How does an antibody grip a surface where greasy side chains sit right beside charged ones? It has to cover the first kind while finding partners for the second, which give up water reluctantly. That was the problem posed by this site on a DUF1797 domain-containing protein from Planococcus.

The target sequence: MKLESIRTFLSTLLEYRGVRITQTFNSEDGKTLIVQCEPSTGELVIREVSSGMAWEYKTLEEAAQFIDSYLHPETPKVNA

The starting antibody Fv: VH: QITLKESGPTLVKPTQTLTLTCTFSGFLLSTSGVMVSWIRQPPGKALEWLASILTSGTKFYNPSLKSRLTVTKDTSKNQVVLTMTNMDPVDTATYYCARDSAEDGEYWGQGTLVTVSS VL: DIQMTQSPSSLSTSVGDRVTITCRASQDIFYFVAWYQQKPGKAPKLLIYDATKLESGVASRFSGSGSGTDFTFTISSLQPEDVATYFCQQYAILPWTFGQGTKLEIK

Backbone model:
């Protein structure tokens, strides 16, 4: 899934906070994230199903980059 | 006062297409932050979620029925429409529309019983 | 699809009794659970959302608890008007799915 698609889904969660919707993202290795906007705080809460781990982000961009990295893990590259 | 009302045929023959309309009063579909859902309940059985539409136009479908379902909105008529193709007797159920919003909670229509038989 | 398994399927008890209904999800759904009340011939009514939060206008004798896979709905003191069928529903992963229901009656 491309980063722009992730941003679009997260924007929808933020606009529709307080409506009972969640968004699921699946990694290539079979892991699943469930994402919701917490109505009372406005934060994007990301939960990993298999581990029960959770992360909270105040901004769409931070959450989007986390999800993108989660879906497409890469070895950091060194630039000259 | 927010109200929802389902309308459409109560008797459908197998293979026909069902079209149901949900008409809203007390709020406008042009309002941001609203989700409208279609849910059905066969007699004596569990509820089954069919489809949802956001006021933005974004749509969600039950994957097991997606090839048969279309949900649309008509903001000028303040209506949401569900179309379900190739009806079968197992599709006999009470069909509900429901509305959810961050600001004022969840409202359901009274439901309409649709019977599918020859 | 996530299966929601309710227990018991039916329950008969007395006015004033504490009622407990459980729901088990086939996988971890965190707290994305709602509880509905449905009376014969009527649409479902949302009572509890996010496992524990009371919907506006709902009597305080209704409550919910649990997270993960095991969820509990409680009526602290059963009233005559609480005769209904109660359903859990998950909205963590599409398709959103409902339990089969628990029919509650008064002796």

All structures here were predicted, and each verdict on binding came from scoring the modelled interface, with nothing measured. Residues are numbered sequentially along each chain.

At the start, the heavy chain met Glu15 and Tyr16 on a target helix, while the light chain lay over strands carrying Ile34, Gln36 and Arg47. Both reached the target loop that includes Val19, Arg20, Ile21 and Thr22. At each step, a script mutated the best design so far, which we'll call the parent sequence.

## Step 1: Light-chain 31 and 92

Light-chain Tyr31 to Ile, together with Ala92 to Val, was predicted to impair binding. The tyrosine had hydrogen-bonded to target Gln36 and Arg47, which an isoleucine side chain cannot do, and the alanine's backbone had bonded to target Thr22. The variant could not be placed reliably, so the cause stayed uncertain.

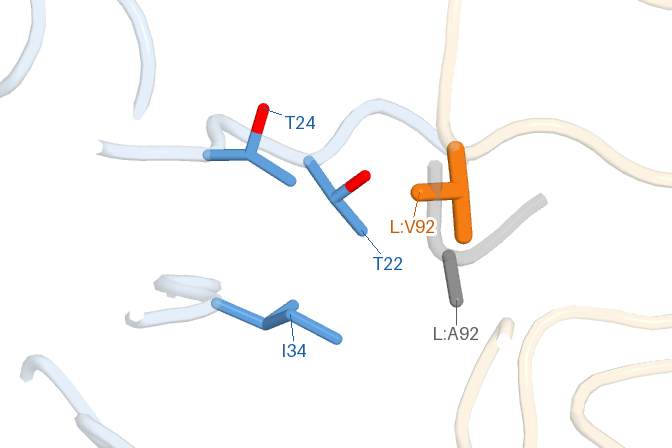
Light-chain Ala92 to Val, with the old side chain in gray, the new one in orange, and target Thr22, Thr24 and Ile34 in blue. Only one of the repeated predictions is pictured each time, with dashes for its possible hydrogen bonds; the text follows the consensus of the predictions, so the two can differ.

## Step 2: Two phenylalanines

With heavy-chain Leu54 to Phe and light-chain Tyr49 to Phe, computed binding went down. The leucine had rested against target Tyr16, and the framework tyrosine against target Arg20. One mutation added bulk and the other removed a hydroxyl, but no trustworthy model showed which mattered.

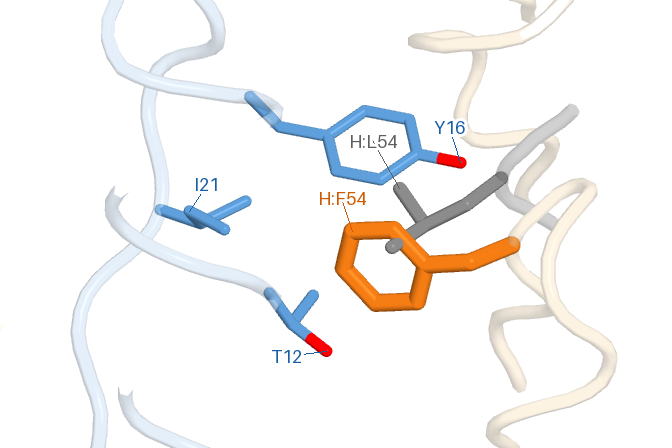
Heavy-chain Leu54 to Phe, beside target Thr12, Tyr16 and Ile21.

## Step 3: Heavy-chain 56

Heavy-chain Ser56 to Asn was predicted to boost binding greatly. This CDR-H2 residue kept its packing and backbone hydrogen bond with target Tyr16 and added a hydrogen bond to target Glu15. The longer amide probably reached a partner that serine could not. This variant became the parent sequence.

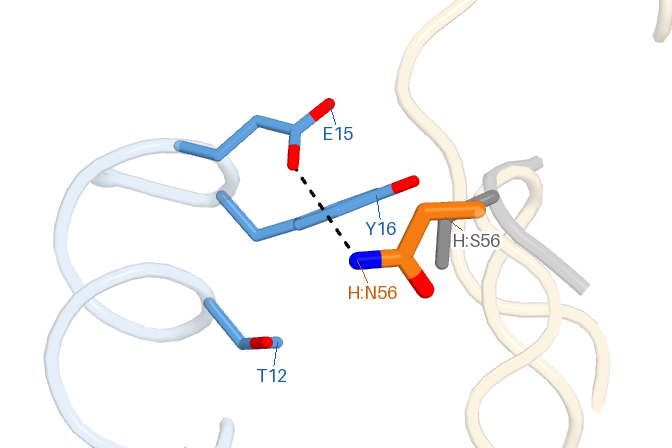
Heavy-chain Ser56 to Asn, with target Thr12, Glu15 and Tyr16.

## Step 4: Both CDR1 loops

Heavy-chain Met35 to Leu, paired with light-chain Tyr31 to His, was predicted to improve binding, and both were carried forward. Leucine covered target Val19 and Ile21 as methionine had, while histidine gave up the hydrogen bonds to target Gln36 and Arg47 and only grazed them. These contacts did not explain the gain, and neither mutation was tested alone.

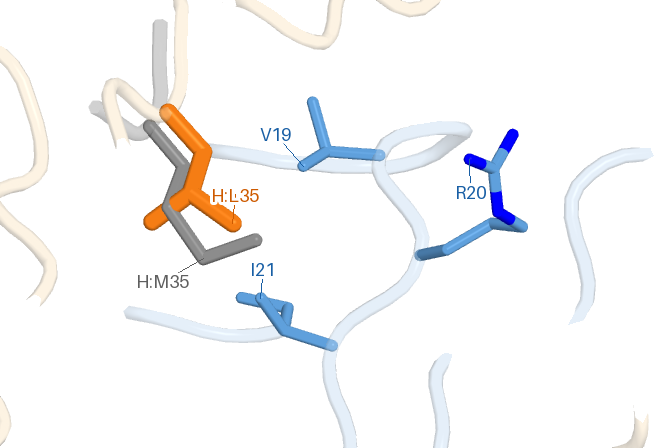
Heavy-chain Met35 to Leu, near target Val19, Arg20 and Ile21.

## Step 5: Light-chain 32 and 92

Computed binding went down sharply with light-chain Phe32 to Asp and Ala92 to Met. The phenyl ring had lain across target Thr22, Ile34 and Gln36, whereas aspartate offered only a hydrogen bond to Gln36. Methionine kept the backbone bond to Thr22 and touched Ile34, but light-chain Phe30 lost Ile34, and heavy-chain Thr55 and Asp100 lost hydrogen bonds. The pair may have unsettled the whole fit.

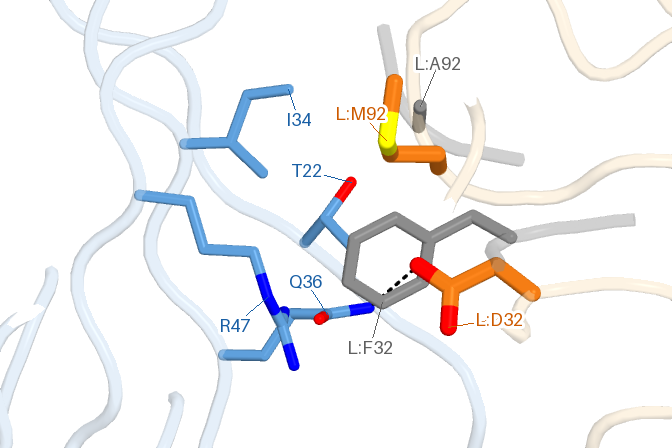
Light-chain Phe32 to Asp and Ala92 to Met, with target Thr22, Ile34, Gln36 and Arg47.

## Step 6: Light-chain 32 and 93

Light-chain Phe32 to Arg, with Ile93 to Val, was predicted to be very harmful. Valine still touched target Ile34, and arginine hydrogen-bonded to target Gln36 and the Ile21 backbone. But the ring's packing on Thr22 and Ile34 was gone, and light-chain Phe30 slipped off target Val49 and Gly52. New polar bonds apparently could not repay the lost packing.

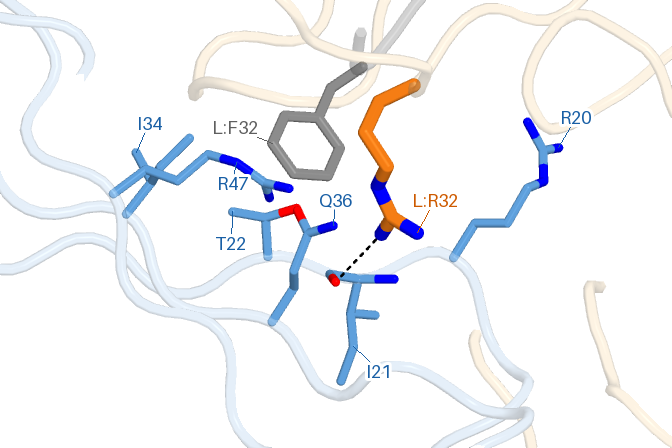
Light-chain Phe32 to Arg, among target Ile21, Thr22, Ile34 and Gln36.

## Step 7: Heavy-chain 55 and light-chain 92

Heavy-chain Thr55 to Arg plus light-chain Ala92 to Leu was predicted to diminish binding severely. Threonine had hydrogen-bonded to target Tyr16 through both backbone and side chain, and alanine's backbone to target Thr22. Losing the hydroxyl or crowding the alanine's site could have hurt, but no dependable structure emerged to tell us.

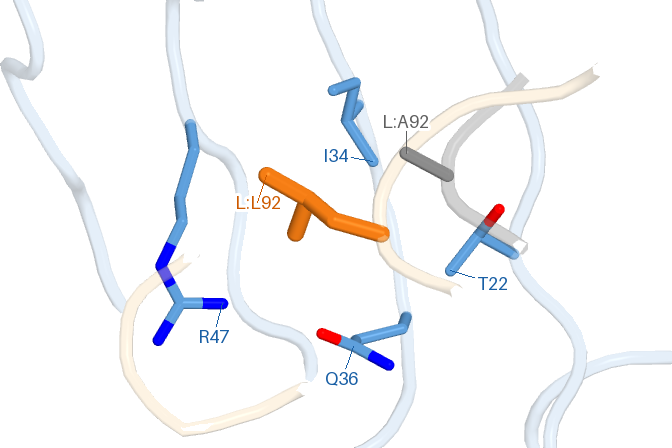
Light-chain Ala92 to Leu, near target Thr22, Ile34, Gln36 and Arg47.

## Step 8: Light-chain 32 alone

By itself, light-chain Phe32 to Thr was predicted to impair binding greatly. Threonine merely brushed target Thr22 and Gln36 and no longer reached Ile34. Light-chain Gln89 gained a hydrogen bond to target Arg20, while heavy-chain Thr55 lost its backbone bond to target Tyr16, as it had with every Phe32 replacement. This was the cleanest sign that the interface depended on that broad ring.

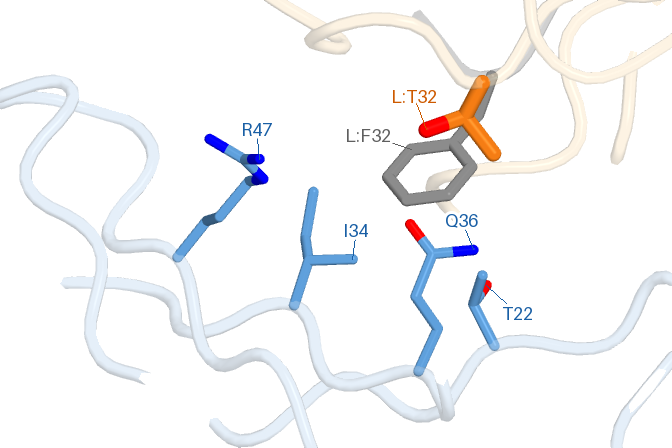
Light-chain Phe32 to Thr, facing target Thr22, Ile34, Gln36 and Arg47.

## Step 9: Heavy-chain 33

With heavy-chain Gly33 to Arg, computed binding went up, and the mutation joined the parent sequence. Glycine had scarcely reached target Tyr16 and Val19, whereas arginine lay against Glu15 and Tyr16. It probably filled open space beside the helix. Its charge may also have suited Glu15, although no salt bridge was seen.

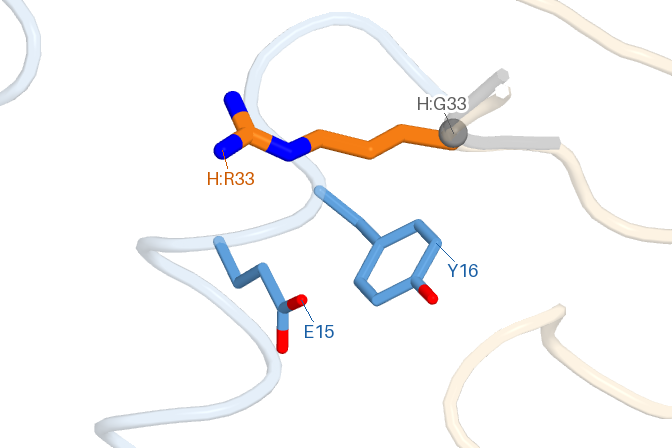
Heavy-chain Gly33 to Arg, beside target Glu15 and Tyr16.

## Step 10: Light-chain 96

Light-chain Trp96 to Ile was predicted to be harmless, but brought no gain and was not kept. The tryptophan's contact with target Ile21 disappeared, as did that of heavy-chain Leu35 with target Val19. This ring, it seemed, contributed little despite touching the target.

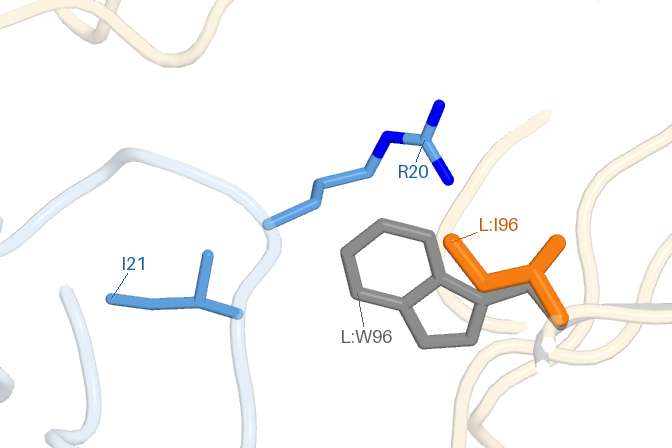
Light-chain Trp96 to Ile, with target Arg20 and Ile21.

## Step 11: Heavy-chain 33 and light-chain 30

Heavy-chain Arg33 to Thr, combined with light-chain Phe30 to Arg, sent computed binding far down. Threonine kept target Tyr16 but lost Glu15, and heavy-chain Asn56 lost its Glu15 bond too. Phe30 had spanned target Ile34, Arg47, Val49 and Gly52, while its replacement touched only Arg47, a like charge. Both sides of the interface suffered, so the blame could not be divided.

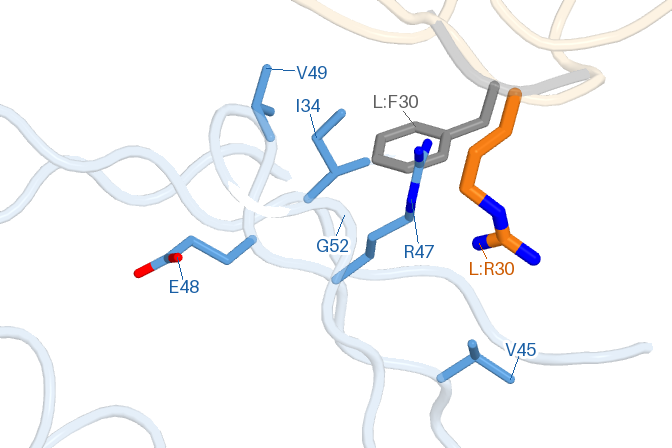
Light-chain Phe30 to Arg, near target Ile34, Arg47, Val49 and Gly52.

## Step 12: Heavy-chain 106

Heavy-chain Glu106 to Asp left computed binding about level, and the parent sequence stood. The shorter acid still formed the salt bridge with target Arg20, suggesting some latitude in length when the charge was preserved.

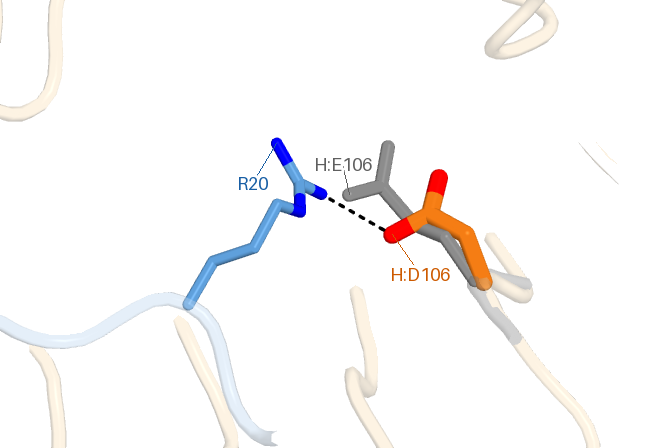
Heavy-chain Glu106 to Asp, beside target Arg20.

## Step 13: Heavy-chain 58

Heavy-chain Thr58 to Ala was predicted to be neither helpful nor harmful, and was not adopted. Threonine had only skimmed target Thr12 and alanine made no lasting contact, so there was probably little to lose.

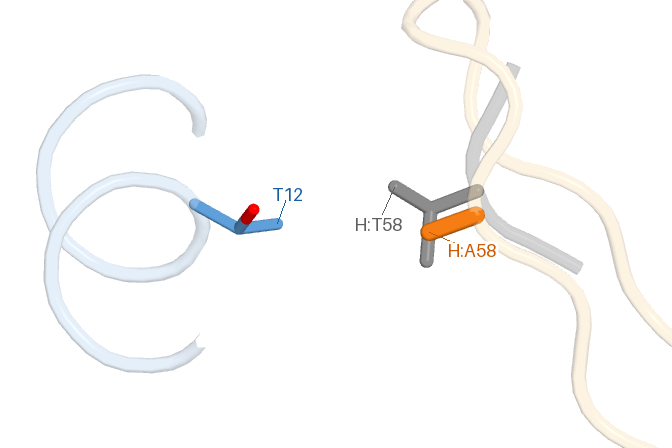
Heavy-chain Thr58 to Ala, near target Thr12.

## Step 14: Heavy-chain 101

Computed binding hardly moved with heavy-chain Ser101 to Gly, so serine stayed. Its faint contact with target Val19 vanished, while neighbouring heavy-chain Ala102 settled against that valine, perhaps making up the difference.

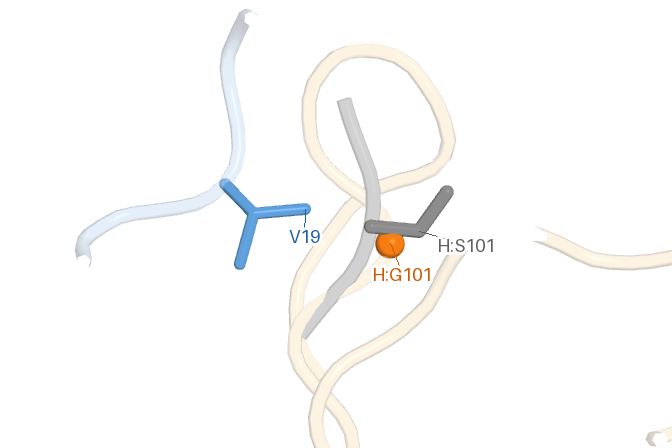
Heavy-chain Ser101 to Gly, with target Val19.

## Step 15: Heavy-chain 54 and light-chain 93

Heavy-chain Leu54 to Ile with light-chain Ile93 to Phe was predicted to diminish binding. Phenylalanine kept target Ile34 and added Thr24 and Val49, and the light chain gained polar contacts elsewhere. However, Ile54 held target Tyr16 without reaching Ile21, heavy-chain Thr55 and Asn56 lost hydrogen bonds to the helix, and light-chain Phe30 lost target Gly52. Those losses seemed to outweigh the gains.

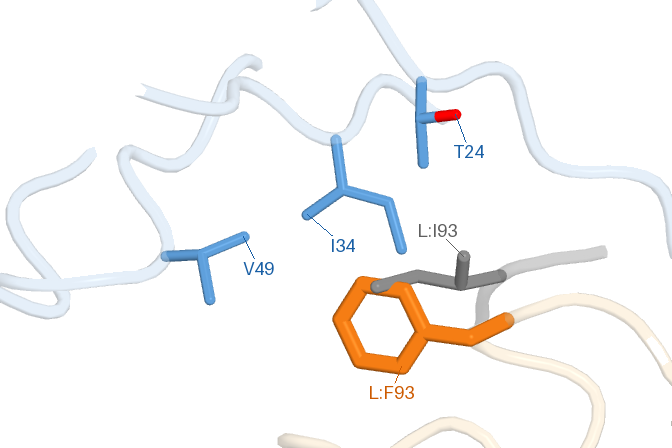
Light-chain Ile93 to Phe, among target Thr24, Ile34 and Val49.

## Step 16: Light-chain 31

Light-chain His31 to Phe was predicted to leave binding much the same, so histidine remained. Phenylalanine leaned on target Arg47, where histidine had made only glancing contact with Gln36 and Arg47. Either ring appeared acceptable.

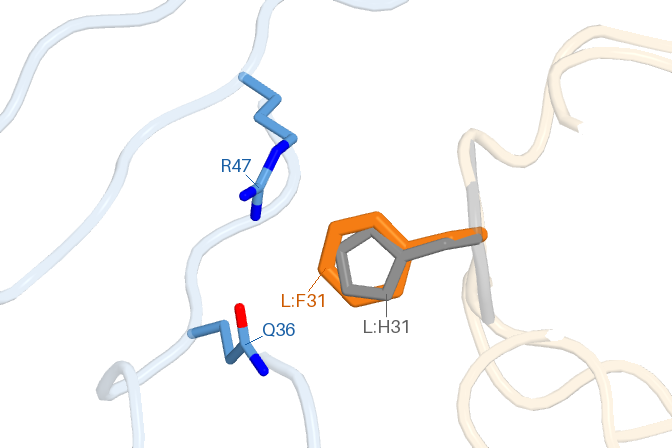
Light-chain His31 to Phe, beside target Gln36 and Arg47.

## What the predictions favored

The top-ranked design carried heavy-chain Gly33 to Arg, Met35 to Leu and Ser56 to Asn, with light-chain Tyr31 to His. Its interface was modelled with confidence, and its predicted binding was far better than the start's.

Its sequence: VH: QITLKESGPTLVKPTQTLTLTCTFSGFLLSTSRVLVSWIRQPPGKALEWLASILTNGTKFYNPSLKSRLTVTKDTSKNQVVLTMTNMDPVDTATYYCARDSAEDGEYWGQGTLVTVSS VL: DIQMTQSPSSLSTSVGDRVTITCRASQDIFHFVAWYQQKPGKAPKLLIYDATKLESGVASRFSGSGSGTDFTFTISSLQPEDVATYFCQQYAILPWTFGQGTKLEIK

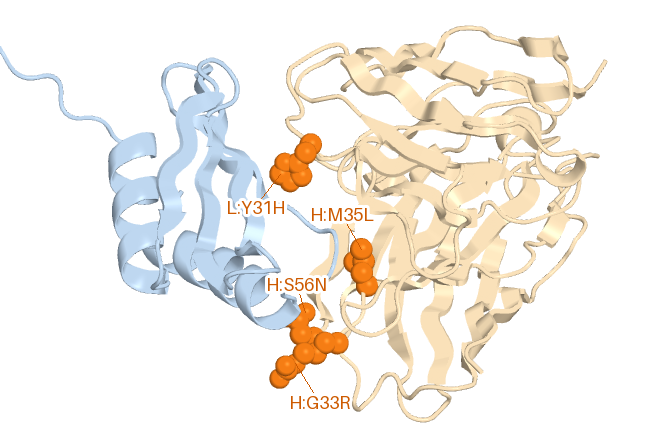
The whole final complex, with the target pale blue, the binder pale orange, and side chains that differ from the start as orange spheres.

So what did this target want? At its helix, the predictions favored side chains long enough to engage both Glu15 and Tyr16, namely arginine at heavy-chain 33 and asparagine at 56, alongside Leu54 and Thr55. At its loop, heavy-chain Leu35 covered target Val19 and Ile21, while target Arg20 met light-chain tyrosines and an acid of either length at heavy-chain 106. Over its strands, they favored phenylalanine at light-chain 32 and, less certainly, at 30.

The predictions argued against small polar or charged replacements for light-chain Phe32. They also counselled caution about enlarging light-chain Ala92 or reshaping heavy-chain Leu54, though those were only tested in pairs. Heavy-chain 58 and 101 and light-chain 96 tolerated the smaller residues tried. Overall, added contacts were favored when the aromatic packing on the strands and the hydrogen bonds to the helix stayed in place.